An arginine projects from a helix of the target, an ATP-binding protein from Actinomycetota, and in the starting model it was met by aspartates and a tyrosine from a 66-residue minibinder. Everything here about structure and binding came from computation, with nothing measured.

The target sequence: MTCPAERAWCVVVPHQPRGARMARHRLSTELVDTIRPGFLADVVAVLAELVGNSVLHAQPLPGEVIRVAWRHHVEGDTDVVQVRVTDGGGAAPPQVRDTDLDSLDGRGLHIVTALATSWGADRDGLGQSVWAELRAPAGEPTAPPGGATAATDLLARR

The starting binder: SSEVVRKGQAILEKGRRYSPSQEDELRREAYRAIEELRAKGYSFEEIDEVYDAVPEAAYEMYRRSR

Predicted structure:
Amino acid sequence: MTCPAERAWCVVVPHQPRGARMARHRLSTELVDTIRPGFLADVVAVLAELVGNSVLHAQPLPGEVIRVAWRHHVEGDTDVVQVRVTDGGGAAPPQVRDTDLDSLDGRGLHIVTALATSWGADRDGLGQSVWAELRAPAGEPTAPPGGATAATDLLARR
Amino acid sequence: SSEVVRKGQAILEKGRRYSPSQEDELRREAYRAIEELRAKGYSFEEIDEVYDAVPEAAYEMYRRSR
Repeated sequence: MTCPAERAWCVVVPHQPRGARMARHRLSTELVDTIRPGFLADVVAVLAELVGNSVLHAQPLPGEVIRVAWRHHVEGDTDVVQVRVTDGGGAAPPQVRDTDLDSLDGRGLHIVTALATSWGADRDGLGQSVWAELRAPAGEPTAPPGGATAATDLLARR
Repeated sequence: SSEVVRKGQAILEKGRRYSPSQEDELRREAYRAIEELRAKGYSFEEIDEVYDAVPEAAYEMYRRSR
């Protein structure tokens, strides 16, 4: 039986700025040896925006928390990461702006729209979720030295 | 690094001065700072302080506004 290469994580963090740090550090720790450093940096940026918006603009789940989940699998030669943030929702849904990087009045998901191949919002048994899917060429186990140094890799090749 | 610390502190300072109507301005400035640091070769872990500063600054900005 060929097991899927999918791995999934879920953490519950405080509905406060420190919860955003906790989620970012946990995601970084879990994916640093799994995906390329440049891709990890993009996933971290997307997660940071999703959790930040939840902390600032959404109600928490019971217990003053939010749920943060991510999963990874490989499709052919492509790493696929999905991130999902679940909270109690807000007075208004997350802004869904498909605009260039310099939206004047958006409280939108600027980083998400720039980096994600798709994203959306839905309601489930826990509450309201905003999710994003990112894709990048699969990380090779023999990646250049430096592993999780995504910014350095970007400078060398961009 | 001292550049990362300085940029994070600048964002936090803006959170103490900006109004909630300036949240998008603050976030764009922080995003630009993050992009600049990534272009210089800083890792996501090294930039973490700037990532931390954004939600903290915005949270303080809203808290101060009542």

That arginine was the target's Arg24, and it faced the binder's third helix, which also ran past the target's Pro17, Arg21 and Leu56. The binder's second helix reached the target's Asp42, His57 and Ile111. Each candidate was made by mutating the best binder so far, the incumbent, and was then compared with it.

The first candidate, Y31R+A58V, made the modelled interface deteriorate sharply. The binder's Tyr31 had rested on the target's Ile111, and its Ala58 on the target's Leu56. With both replaced, no reliable binding arrangement emerged, and the blame could not be divided from this result alone.

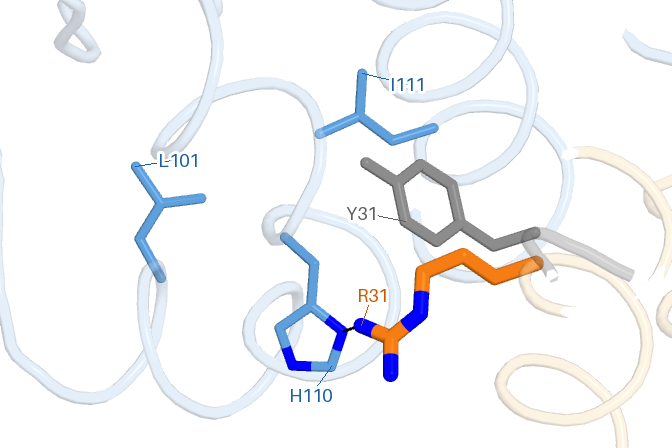
Y31R near the target's Leu101, His110 and Ile111, with the old side chain gray, the new one orange and the target's residues blue. Only one of the repeated predictions is pictured each time, with dashes for its possible hydrogen bonds; the text goes by what most predictions agree on, which may be fewer bonds.

With Y31R alone, the modelled interface improved. Arginine kept the contact with the target's Ile111 and added His110, probably because its long, flexible chain could lie along one residue while reaching the other. This became the incumbent, and it cast suspicion on A58V, whose branched valine is a poor helix former.

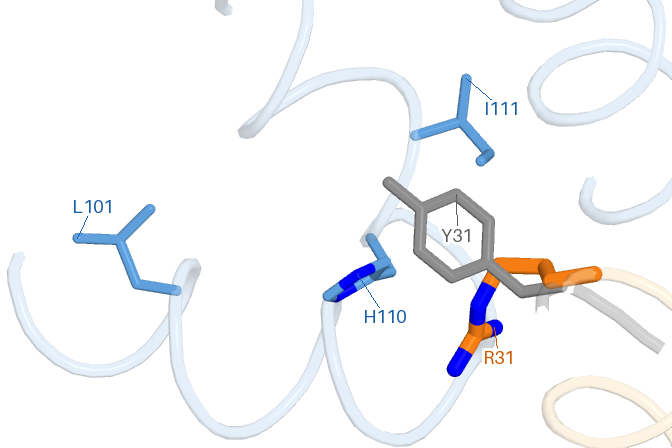
Y31R beside the target's Leu101, His110 and Ile111.

D48E brought a steep deterioration in the modelled interface. The binder's Asp48, on the third helix, had formed a salt bridge with the target's Arg24 and a hydrogen bond to His25. Glutamate kept the charge, yet the complex could not be placed with confidence. In this background, the extra length may have upset that arrangement.

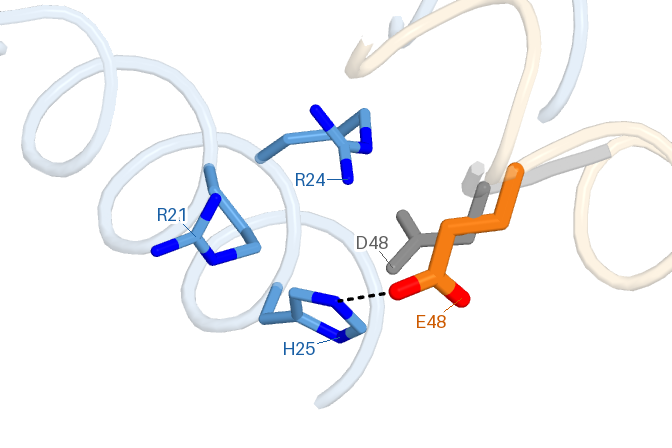
D48E with the target's Arg21, Arg24 and His25.

The modelled interface also deteriorated badly with E23T. From the second helix, the binder's Glu23 had leaned on the target's His57 and hydrogen-bonded to it. Threonine, shorter and uncharged, perhaps could not stand in as a partner, and the model found no convincing placement.

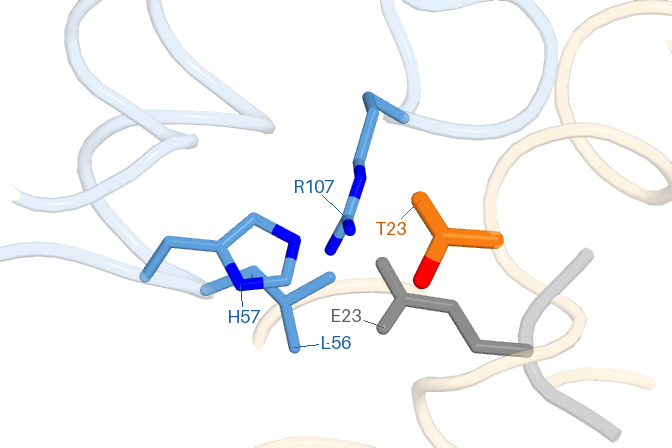
E23T near the target's Leu56, His57 and Arg107.

A39N left the modelled interface essentially unchanged. Neither alanine nor asparagine at this second-helix position touched the target consistently. Elsewhere, the binder's Asp24 lost the target's Gly106 and its Phe44 lost the target's Ala41, at no evident cost. The mutation was not kept.

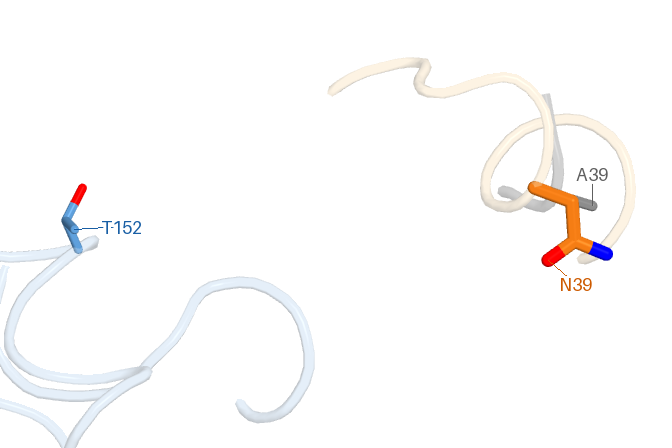
A39N and the target's Thr152.

Under E23G, the modelled interface deteriorated severely, and the binder's position became uncertain. Glycine has no side chain to offer the target's His57, so the loss of glutamate's hydrogen bond and packing was a plausible cause.

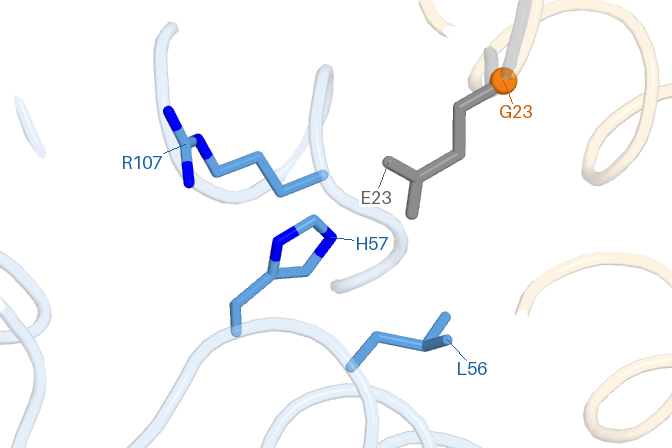
E23G laid onto the earlier design's pose, near the target's Leu56, His57 and Arg107.

D48Y caused a large deterioration in the modelled interface. A bulky, neutral ring replaced the carboxylate that had engaged the target's Arg24 and His25. No dependable complex was predicted, possibly because tyrosine could not supply the salt bridge.

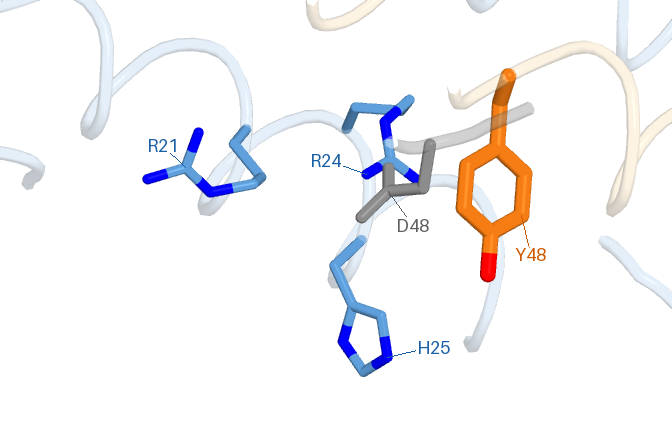
D48Y with the target's Arg21, Arg24 and His25.

Next came R38L+D52S, and the modelled interface deteriorated heavily. The binder's Arg38 had lain against the target's Ala41 and paired with Asp42, while the binder's Asp52 had paired with the target's Arg21 and Arg24. Charges vanished from both helices at once, so the absence of a credible complex could not be pinned on either mutation.

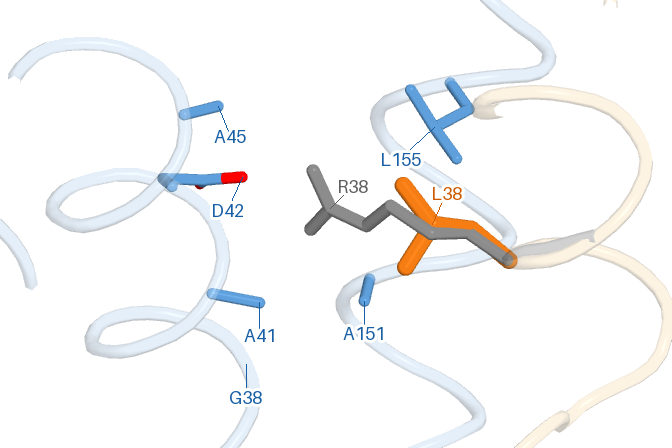
R38L laid onto the earlier design's pose, near the target's Gly38, Ala41, Asp42 and Ala45.

R38M by itself made the modelled interface deteriorate drastically, again without a trustworthy placement. Methionine resembles the greasy stem of arginine and might have covered the target's Ala41, but it offers Asp42 no positive charge. That suggested the salt bridge mattered.

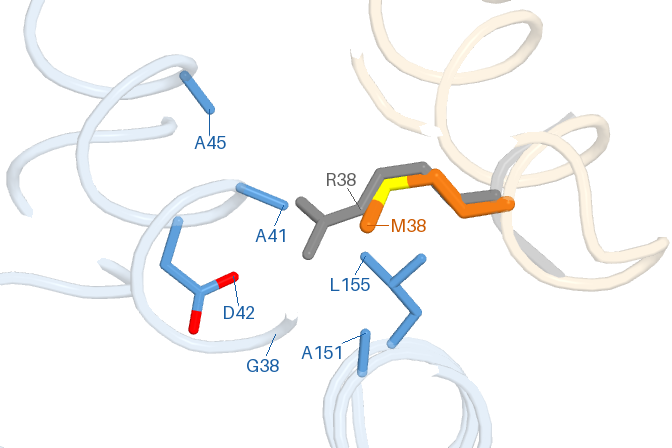
R38M laid onto the earlier design's pose, near the target's Gly38, Ala41, Asp42 and Ala45.

With F44L, the modelled interface improved greatly. On the third helix, the binder's Phe44 had touched the target's Ser28, Leu40 and Ala41. Leucine gave up Ser28, kept the other residues and gained the target's Val44, so the smaller side chain seemingly fitted this aliphatic patch better than a flat ring. The binder's Pro55 also picked up the target's Ala20, although the binder's Asp24 drew near the like-charged Asp105 of the target. The new incumbent carried Y31R+F44L.

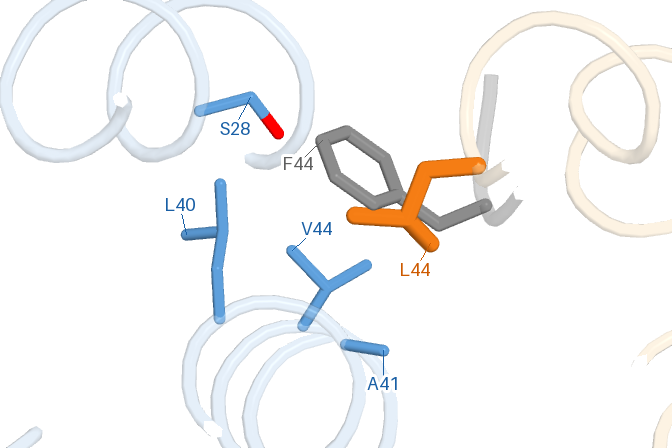
F44L among the target's Ser28, Leu40, Ala41 and Val44.

E23K sent the modelled interface into steep deterioration. The binder's Glu23 by now rested on the target's Leu56 as well as bonding to His57. Lysine has the reach but reverses the charge and cannot accept a hydrogen bond, which may explain why no clear binding mode appeared.

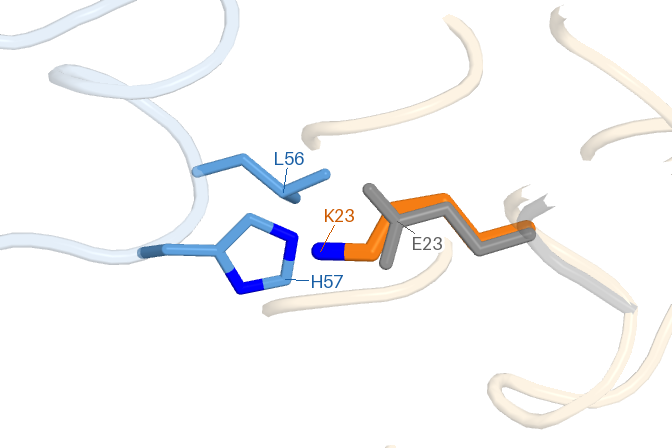
E23K laid onto the earlier design's pose, beside the target's Leu56 and His57.

For D52M, the modelled interface deteriorated by a wide margin. The binder's Asp52 had pressed against the target's Arg21 and formed a salt bridge with Arg24. The methionine version could not be positioned reliably, perhaps because Arg24 relied on that acid in this incumbent.

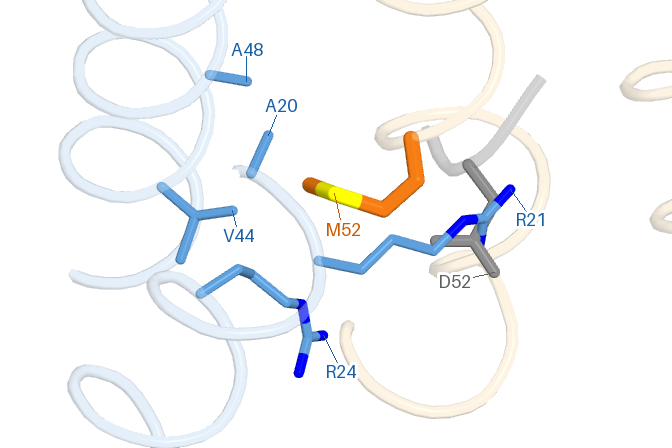
D52M near the target's Ala20, Arg21 and Arg24.

The reversion R31Y made the modelled interface deteriorate. In the incumbent, the binder's Arg31 hydrogen-bonded to the target's His110 and packed against both His110 and Ile111, whereas tyrosine kept only Ile111. The binder's Asp24 moved away from the target's Asp105, but that evidently did not compensate. Arginine stayed.

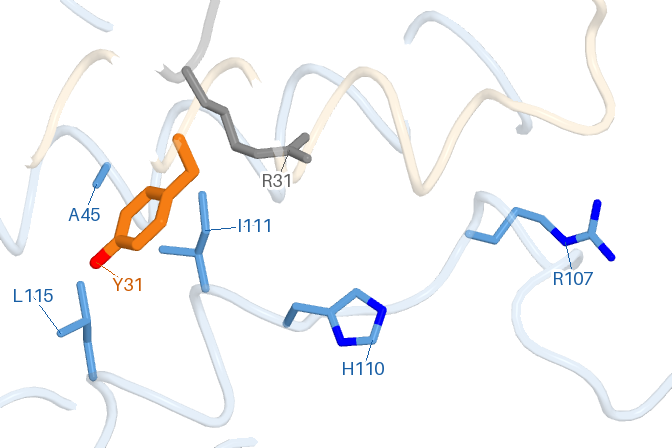
R31Y near the target's Arg107, His110 and Ile111.

E23I produced a major deterioration in the modelled interface. Isoleucine still touched the target's Leu56 but lost His57, and the binder shifted. Its Tyr59 gained the target's Gln16, while its Arg31 came off the target's His110 and its Tyr51 off the target's Ala45. Hydrophobic contact alone apparently could not replace the glutamate.

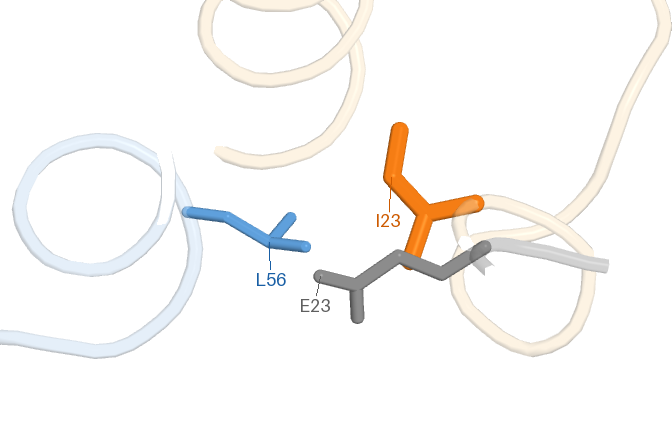
E23I beside the target's Leu56, with the old binder laid onto the new pose.

The modelled interface improved with P55D+A58L, both on the third helix. The binder's Pro55 had touched the target's Pro17 and Ala20. Aspartate kept Pro17 and formed a salt bridge with the target's Arg24, which the binder's Asp52 relinquished. Leucine met the target's Leu56, as alanine had, with more hydrophobic surface to offer. Meanwhile the binder's Asp48 stopped packing on the target's His25, and the binder's Asp24 left the vicinity of Asp105. Neither mutation was tested alone, so the credit stayed with the pair, and both joined the incumbent.

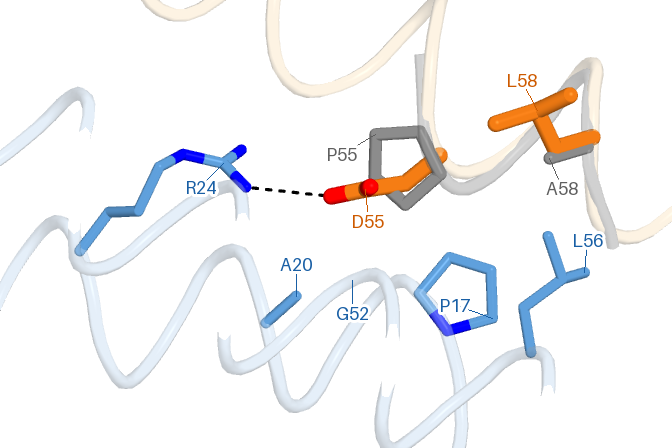
P55D+A58L with the target's Pro17, Ala20, Arg24, Gly52 and Leu56.

After D52Y, the modelled interface held roughly level. The binder's Asp52 had been paired with the target's Arg21, and tyrosine instead lay against Arg21 and Pro17. The binder shifted, letting its Asp48 and Glu49 pair with Arg21, while its Leu44 lost the target's Val44 and its Glu56 lost Pro17. Neighboring acids seemed to cover for the missing charge. The incumbent stood.

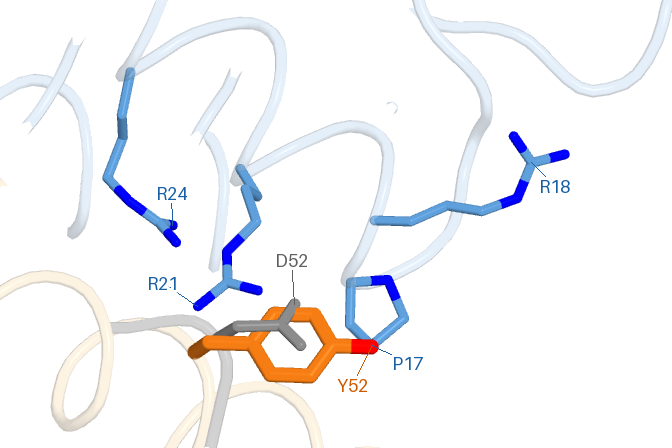
D52Y near the target's Pro17, Arg18, Arg21 and Arg24.

Y59V made little difference to the modelled interface. Late in the third helix, the binder's Tyr59 had spanned the target's Gln16, Pro17 and Val55. Valine reached only Pro17, and the binder's Leu44 slipped off the target's Val44. The contacts did not explain why these losses cost so little. Tyrosine was retained.

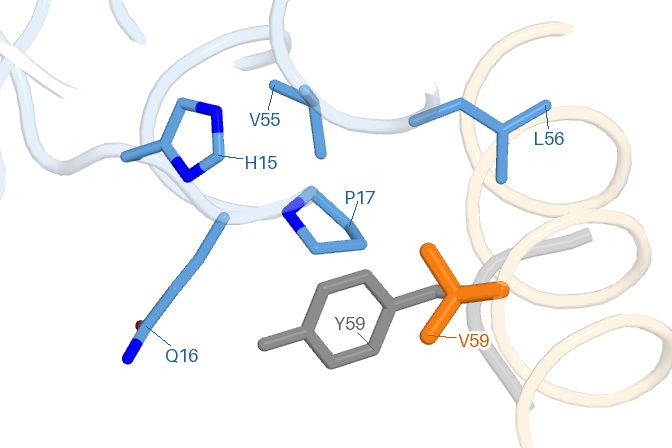
Y59V near the target's Gln16, Pro17 and Val55.

When D48E was tried on this incumbent, the modelled interface stayed much the same. Glutamate preserved the salt bridge with the target's Arg24 and also packed against it, and the binder's Asp52 regained its own pairing with Arg24. The mutation was not adopted, but its contrast with the earlier D48E showed how much a prediction can depend on the surrounding sequence.

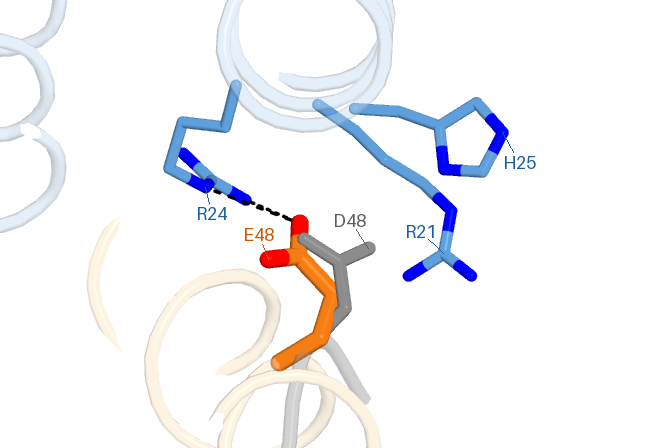
D48E with the target's Arg21, Arg24 and His25.

The best design overall was Y31R+F44L+P55D+A58L, whose modelled interface was confidently predicted and greatly improved over the start.

Its sequence: SSEVVRKGQAILEKGRRYSPSQEDELRREARRAIEELRAKGYSLEEIDEVYDAVDEALYEMYRRSR

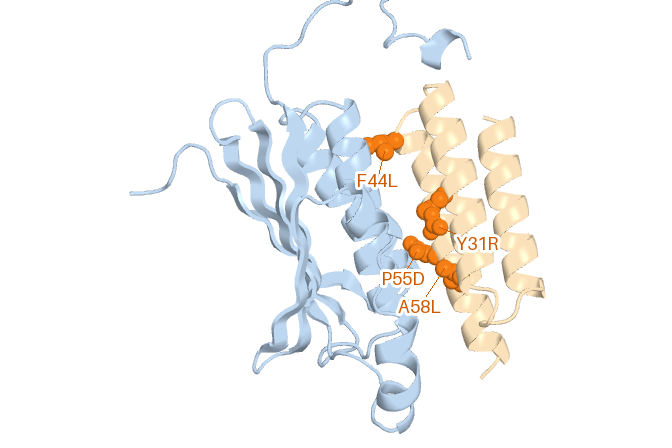
The final complex, with the target pale blue, the binder pale orange and the side chains that differ from the start as orange spheres.

On the binder's second helix, the predictions favored glutamate at 23 for the target's His57, arginine at 31 for His110 and Ile111, and arginine at 38 for Asp42. On the third, they favored leucine over phenylalanine at 44, against the target's Leu40, Ala41 and Val44, and acids at 48, 52 and 55 facing the target's Arg21 and Arg24. Asp55 was supported only together with Leu58, which rested on the target's Leu56. The binder's Tyr51 and Tyr62 also packed into the interface but were never varied.

The predictions argued against replacing the binder's Glu23 or Arg38, against tyrosine at 48 and methionine at 52, and probably against valine at 58. Positions 39 and 59 accepted the substitutions tried, while glutamate at 48 and tyrosine at 52 were tolerated in the most refined background.